The target is a DUF1934 domain-containing protein from Butyrivibrio, or possibly one domain of it: MEKKANITVIGIHDRGESSPDTIESKGTCTWDVTDDGTNVIKGDEAKDESGEMVTTSFRITPTRIKMVRKGSFASVMVFEKGVDHVSTYNTPYGAMDMKVKTDILEVTEEKDHLCAHVKYVLEMDGQVTSNSDIKIDIESI

The starting design is an 82-residue minibinder: GKVEVLYYVLAPDPRSLEKQFKEAKKVAEEAKKEGYEAHIVIFMVKGKFAIVLYLVPPEVKSEEEIKKAAEEAKEEVRKEVQ

Backbone model:
Amino acid sequence: MEKKANITVIGIHDRGESSPDTIESKGTCTWDVTDDGTNVIKGDEAKDESGEMVTTSFRITPTRIKMVRKGSFASVMVFEKGVDHVSTYNTPYGAMDMKVKTDILEVTEEKDHLCAHVKYVLEMDGQVTSNSDIKIDIESI
Amino acid sequence: GKVEVLYYVLAPDPRSLEKQFKEAKKVAEEAKKEGYEAHIVIFMVKGKFAIVLYLVPPEVKSEEEIKKAAEEAKEEVRKEVQ
């Protein structure tokens, strides 16, 4: 059942500086549930910090979240507790190996409300860049 | 000739990298309009994204020399950042 929804993503990113950075984004998306129970979230187009158009989508199950960001800075992140996932972070002037190490993945599924909580470590080309705590809140309109 | 690093910035995460890239791109285009062989490279140093704007000497023409110039710019920044 496909429906329109509001999406809020709150991230706390500790990058080895004295204070973590908190980033909140709000927008609209579509929310569909596949026959096998996967939540498919497609965000509307937005501008990234470079001013380029970007789309972000999620595939969410109780044990796995795949986040796809398409644009000039493109990435795929897969969150799965206890499983390190490697992908490529693409930029206009170079690509880097991205490794996601997931410490916590918790998903709450309700008819009109989907919440996910992810804690992970991001490594870029083998170097730890951040420890992140992300909450994704999706509520049908 | 020797590569000249005009400036570099360190971005701690992908969001900051995207923001800083916008400014670096503007400066590179301005340098190209002034006739410089301006180049950008993005790489990791000390857990952060380095965006490096550098000039390549006009006598550097081959693909291999261009790649070497990029590595020289990276190494200069690595030494600076320690």

The site spans strands and loops of the target, with an aromatic and hydrophobic patch formed by Phe73, Tyr89, Pro92, Tyr93, Met96 and Met124. Nearby lie the charged Asp48, Glu49 and Arg69. The binder's first helix reaches both regions, while its second and third strands add contacts to the patch.

All structures and outcomes here are predictions, with no binding measurements behind them. Each design adds substitutions to the running best, initially the starting binder, and is compared with it.

## Design 1: Arg15Lys and Gly47Asn

This pair comes out about level in the prediction, so the starting binder remains the running best. Like arginine, the binder's Lys15 lies against target Ile23 and forms a salt bridge with target Glu49. The binder's Asn47 keeps the loop's backbone hydrogen bond to target Gln127 and adds some packing there, without evident benefit.

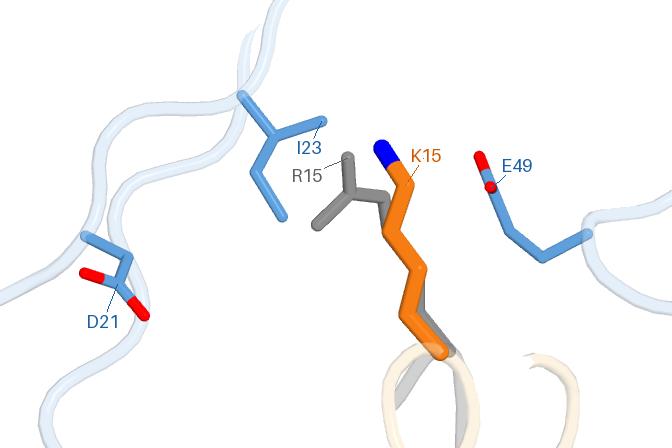
Arg15Lys near target Asp21, Ile23 and Glu49, with the old side chain gray, the new one orange and target residues blue. The close-ups each come from a single predicted structure, whose polar contacts are dashed; only those that persist from model to model count as bonds in the text.

## Design 2: Pro14Val and Lys48Glu

The prediction is essentially unchanged, and neither substitution is kept. In the first helix, valine holds proline's contact with target Tyr89 but loses target Leu122. The binder's Lys48, in the third strand, only grazes target Glu17, and glutamate makes no lasting contact, which may be why reversing the charge is tolerated.

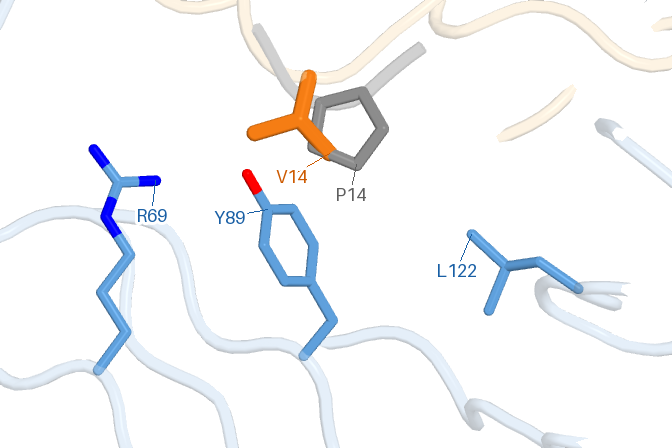
Pro14Val with target Arg69, Tyr89 and Leu122.

## Design 3: Ala28Leu and Gly47Asn

Together these come out far ahead in the prediction and give a new running best. The binder's Leu28, in the first helix, just brushes target Tyr93, where alanine had no stable contact. Its Asn47 preserves the backbone hydrogen bond to target Gln127.

Gly47Asn was part of a tie in design 1, which hints at the leucine, though neither is tested alone. These small contact changes do not explain so large a gain.

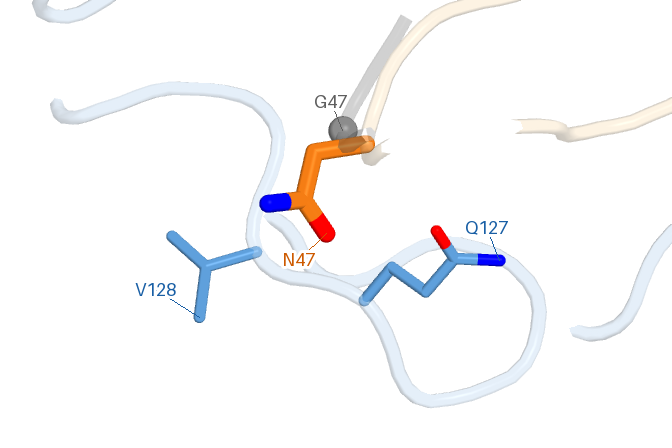
Gly47Asn beside target Gln127 and Val128.

## Design 4: Lys22Val and Ile66Leu

The design draws level in the prediction, leaving design 3 as the running best. Valine in the first helix keeps lysine's contact with target Ser50 and also meets target Glu49. Position 66, in the second helix, has no persistent target contact either way.

Meanwhile, the binder's Glu18 gains a hydrogen bond to target Tyr89, loses one to the backbone of target Glu49, and leaves target Asp48. These exchanges may cancel out.

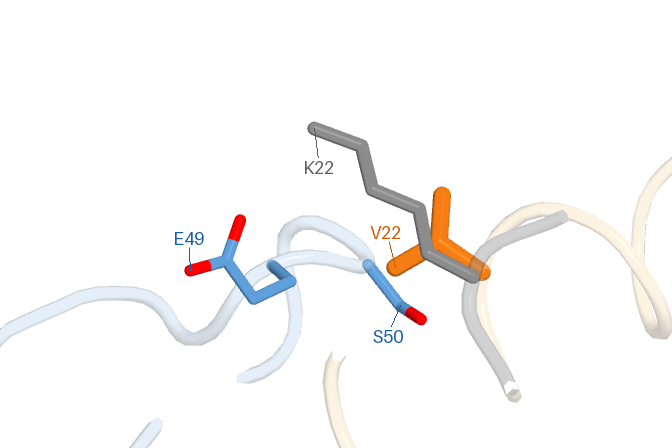
Lys22Val next to target Glu49 and Ser50.

## Design 5: Lys22Val and Glu29Asp

This pairing comes out neither ahead nor behind in the prediction and is set aside. The binder's Val22 again touches target Glu49 and Ser50, while position 29 of the same helix stays clear of the interface. Two ties suggest that the binder can do without a positive charge at 22.

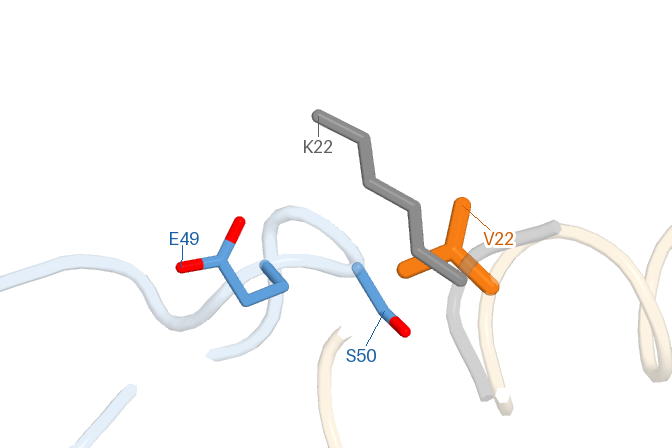
Lys22Val with target Glu49 and Ser50.

## Design 6: Met44Lys and Lys48Arg

These substitutions come out behind in the prediction and are dropped. In the second strand, lysine touches the same target residues as methionine: Met96, Met124 and Asp125. It may be costly to hold a charge against two methionines, even with an aspartate nearby.

In the running best, the binder's Lys48 forms a salt bridge with target Glu17, which arginine fails to keep. Either substitution could contribute to the decline.

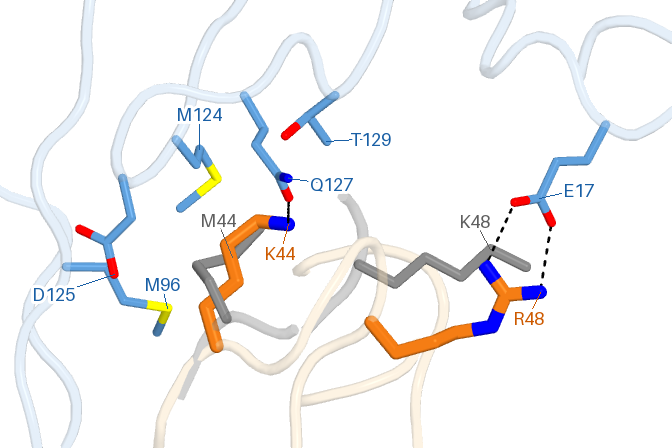
Met44Lys and Lys48Arg with target Glu17, Met96, Met124, Asp125, Gln127 and Thr129.

## Design 7: Ile40Val and Met44Asp

The pair comes out far behind in the prediction, with no reliable binding arrangement, so design 3 stands. Both positions lie in the second strand. Valine shortens a side chain that rested on target Tyr93. In the old arrangement, aspartate would put a negative charge beside target Met96, Met124 and the like-charged Asp125, a plausible but unconfirmed source of trouble.

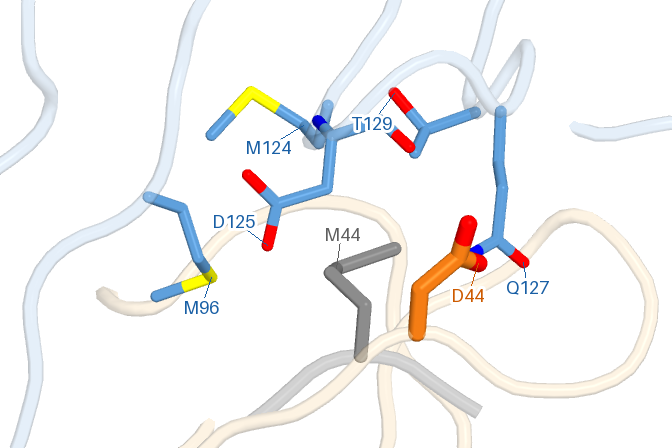
Met44Asp laid onto the earlier design's pose, with target Met96, Met124, Asp125, Gln127 and Thr129.

## Design 8: Pro14Leu, Glu18Lys and Ile42Pro

In the prediction this trio comes out behind, and it is not kept. The binder shifts on the target. Its Leu14 reaches beyond target Tyr89 to Tyr93 and Met96. Its Lys18 pairs with target Glu52, giving up glutamate's salt bridge to target Arg69.

In the second strand, the binder's Pro42 still touches target Tyr93 but loses isoleucine's backbone-to-backbone hydrogen bond with it. Proline lacks an amide hydrogen and generally suits strands poorly. New backbone hydrogen bonds from binder positions 14 and 18 to that tyrosine apparently do not compensate.

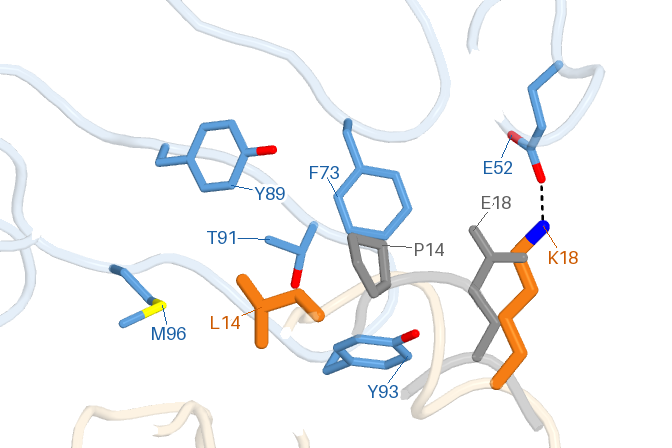
Glu18Lys and Pro14Leu, with the old binder laid onto the new pose, near target Glu52, Phe73, Tyr89, Thr91, Tyr93 and Met96.

## Design 9: Arg15Tyr and Val41Met

This design comes out behind in the prediction, and the running best holds. The binder's Tyr15 sits against target His13 and Ile23 but cannot make arginine's salt bridge to target Glu49. Position 41, in the second strand, only skims target Tyr93 before and after. Since lysine was tolerated at 15, the missing positive charge is a reasonable suspect.

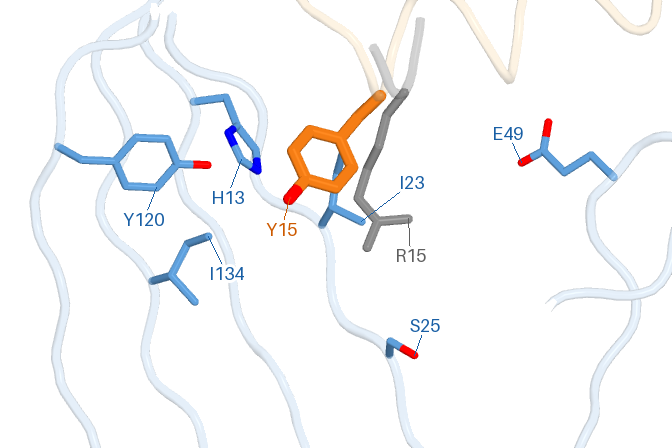
Arg15Tyr among target His13, Ile23, Ser25, Glu49, Tyr120 and Ile134.

## Design 10: Leu17Trp and Phe21Ile

The prediction has this pair coming out far behind, without a dependable placement on the target, and both are discarded. On the first helix, Leu17 had nestled against target Phe73 and Tyr89, and Phe21 against target Phe73, Pro92 and Tyr93. Tryptophan may crowd the first spot, while isoleucine may underfill the second.

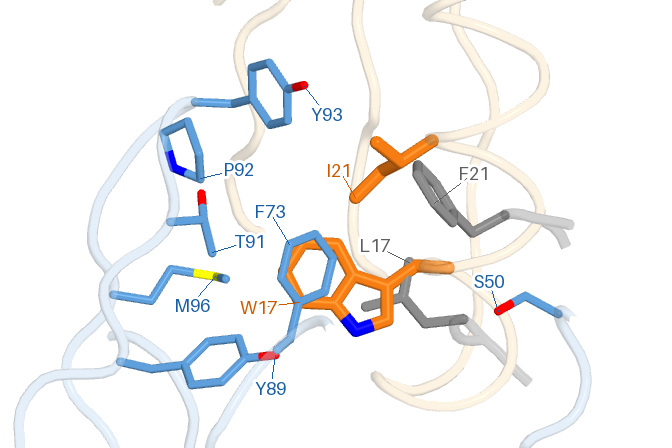
Leu17Trp and Phe21Ile with target Ser50, Phe73, Tyr89, Thr91, Pro92, Tyr93 and Met96.

## Design 11: Leu28Trp and Met44Tyr

These two come out ahead in the prediction and become part of the running best. The binder's Tyr44 retains target Met96 and Met124, and exchanges target Asp125 for Gln127 and Thr129. A broad, uncharged ring plausibly suits this hydrophobic surface and its polar rim, consistent with the setbacks involving lysine and aspartate.

The binder's Trp28 loses leucine's faint touch on target Tyr93. That makes tyrosine the easier explanation, although tryptophan could help indirectly.

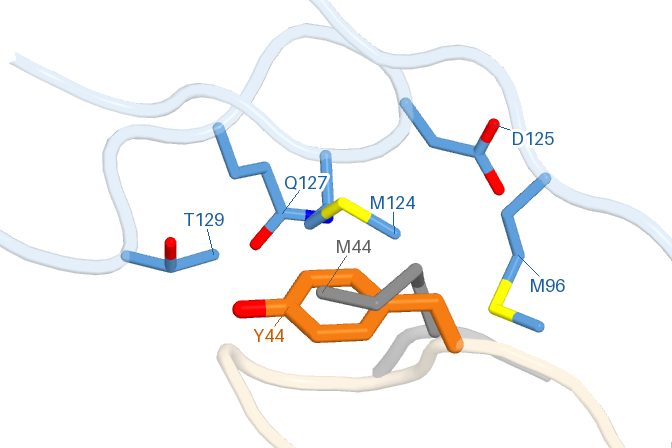
Met44Tyr with target Met96, Met124, Asp125, Gln127 and Thr129.

## Design 12: Val5Ile, Lys22Val and Val60Ala

The combination comes out ahead in the prediction, and all three are carried forward. Binder position 5, in the first strand, and position 60, in a loop, have no sustained target contact before or after. The binder's Val22 touches target Ser50, as lysine did. The contacts leave this gain unexplained, particularly as Lys22Val featured in two earlier ties.

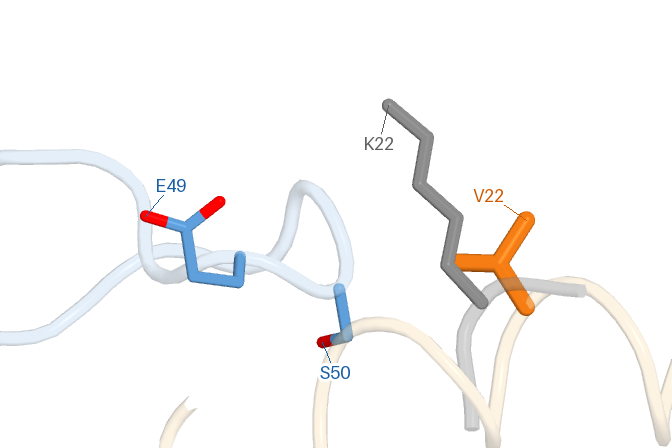
Lys22Val alongside target Glu49 and Ser50.

## Design 13: Asp13Glu and Lys19Glu

This pair comes out far behind design 12 in the prediction and is dropped. In the loop before the first helix, glutamate keeps aspartate's contact with target Arg15 and is no longer close to target Asp21. Position 19 of the helix still touches target Glu49, but now sets acid against acid. That repulsion could account for some of the loss.

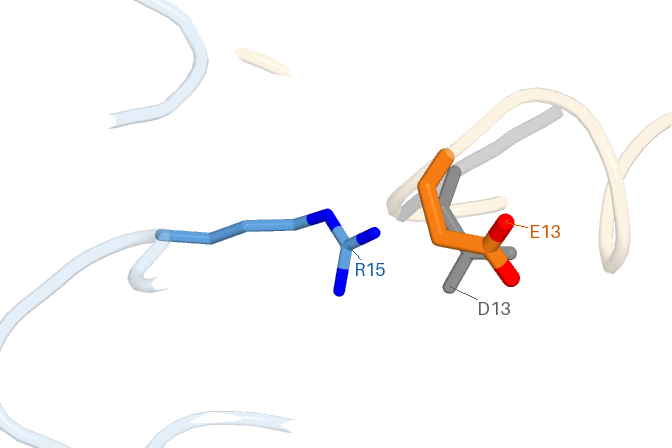
Asp13Glu beside target Arg15.

## Design 14: Asp13Ala and Glu18Ile

In the prediction these come out far behind, so the running best is unchanged. The binder's Ala13 still touches target Arg15, but has no charge to complement it. Its Ile18 keeps contact with target Asp48 and Phe73, while losing the salt bridge to target Arg69 and the hydrogen bond to the backbone of target Glu49. Those polar links may be worth more than relief from the nearby acids.

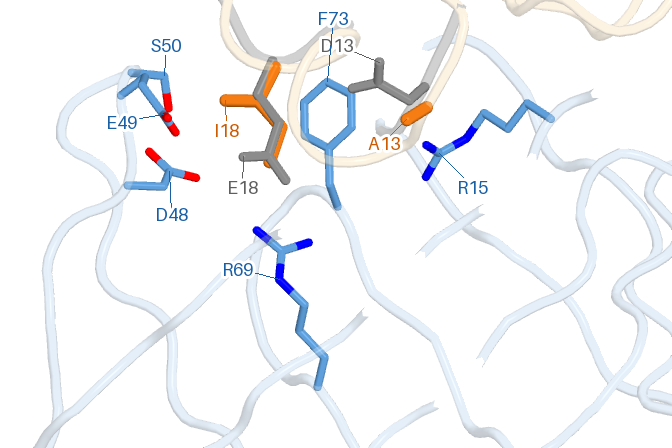
Glu18Ile and Asp13Ala with target Arg15, Asp48, Glu49, Ser50, Arg69 and Phe73.

## Design 15: Asp13His and Ile40Ala

The design comes out far behind in the prediction, and neither substitution is adopted. The binder's His13 still meets target Arg15, and its Ala40 still meets target Tyr93, though with much less side chain to offer. Elsewhere, the binder's Leu17 loses target Phe73 and Tyr89, suggesting that the helix sits less snugly on the aromatic patch.

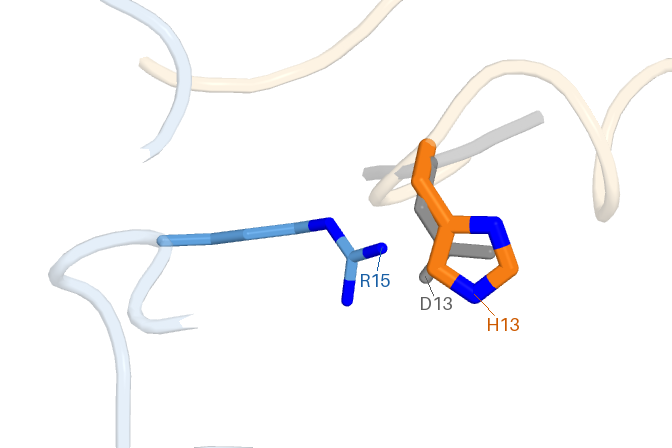
Asp13His next to target Arg15.

## Design 16: Glu18Asn and Ile42Gly

These substitutions come out far behind in the prediction and are discarded, with no convincing bound arrangement. Asparagine lacks the charge that paired the binder's Glu18 with target Arg69. Glycine removes the side chain that lay against target Thr91 and Tyr93, and may loosen the strand that hydrogen-bonds to the tyrosine's backbone.

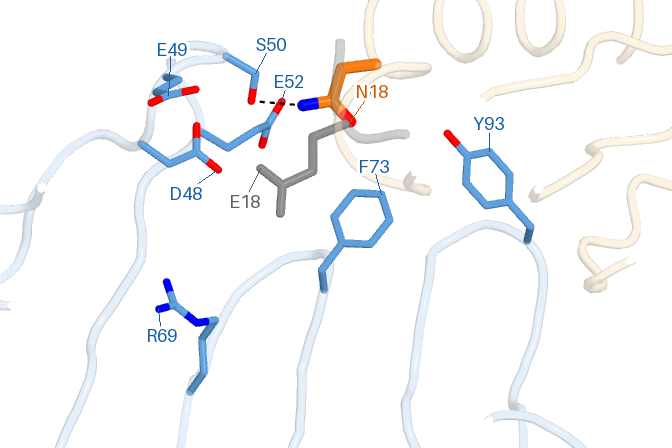
Glu18Asn with target Asp48, Glu49, Ser50, Glu52, Arg69, Phe73 and Tyr93.

## What the target asks of a binder

The overall best is design 12: GKVEILYYVLAPDPRSLEKQFVEAKKVWEEAKKEGYEAHIVIFYVKNKFAIVLYLVPPEAKSEEEIKKAAEEAKEEVRKEVQ

It carries Val5Ile, Lys22Val, Ala28Trp, Met44Tyr, Gly47Asn and Val60Ala. It comes out far ahead of the starting binder in the prediction, with a confidently modelled interface.

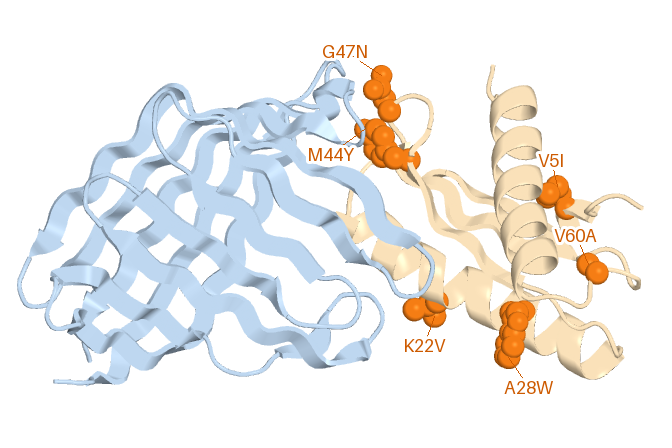
The final complex, with the target pale blue, the binder pale orange and side chains that differ from the start as orange spheres.

The predictions favor a well-fitted hydrophobic face. On the binder's helix, Leu17 and Phe21 cover the aromatic patch around target Phe73. On its strands, Ile40 and Ile42 hold target Tyr93, with 42 adding a backbone hydrogen bond, while Tyr44 and Phe49 cover target Met96 and Met124. The binder's loop at 47 bonds through its backbone to target Gln127.

Around that face, the predictions favor arginine or lysine at binder position 15 for target Glu49, and glutamate at 18 for target Arg69. Aspartate is the safest choice at binder position 13, since every design replacing it falls far behind. Valine is tolerated at 14 and 22.

Because substitutions came in groups, the individual warnings are inferences. The predictions argue against a charge at binder position 44, an acid at 19, smaller side chains at 40, proline or glycine at 42, and reshaping the leucine and phenylalanine pair at 17 and 21.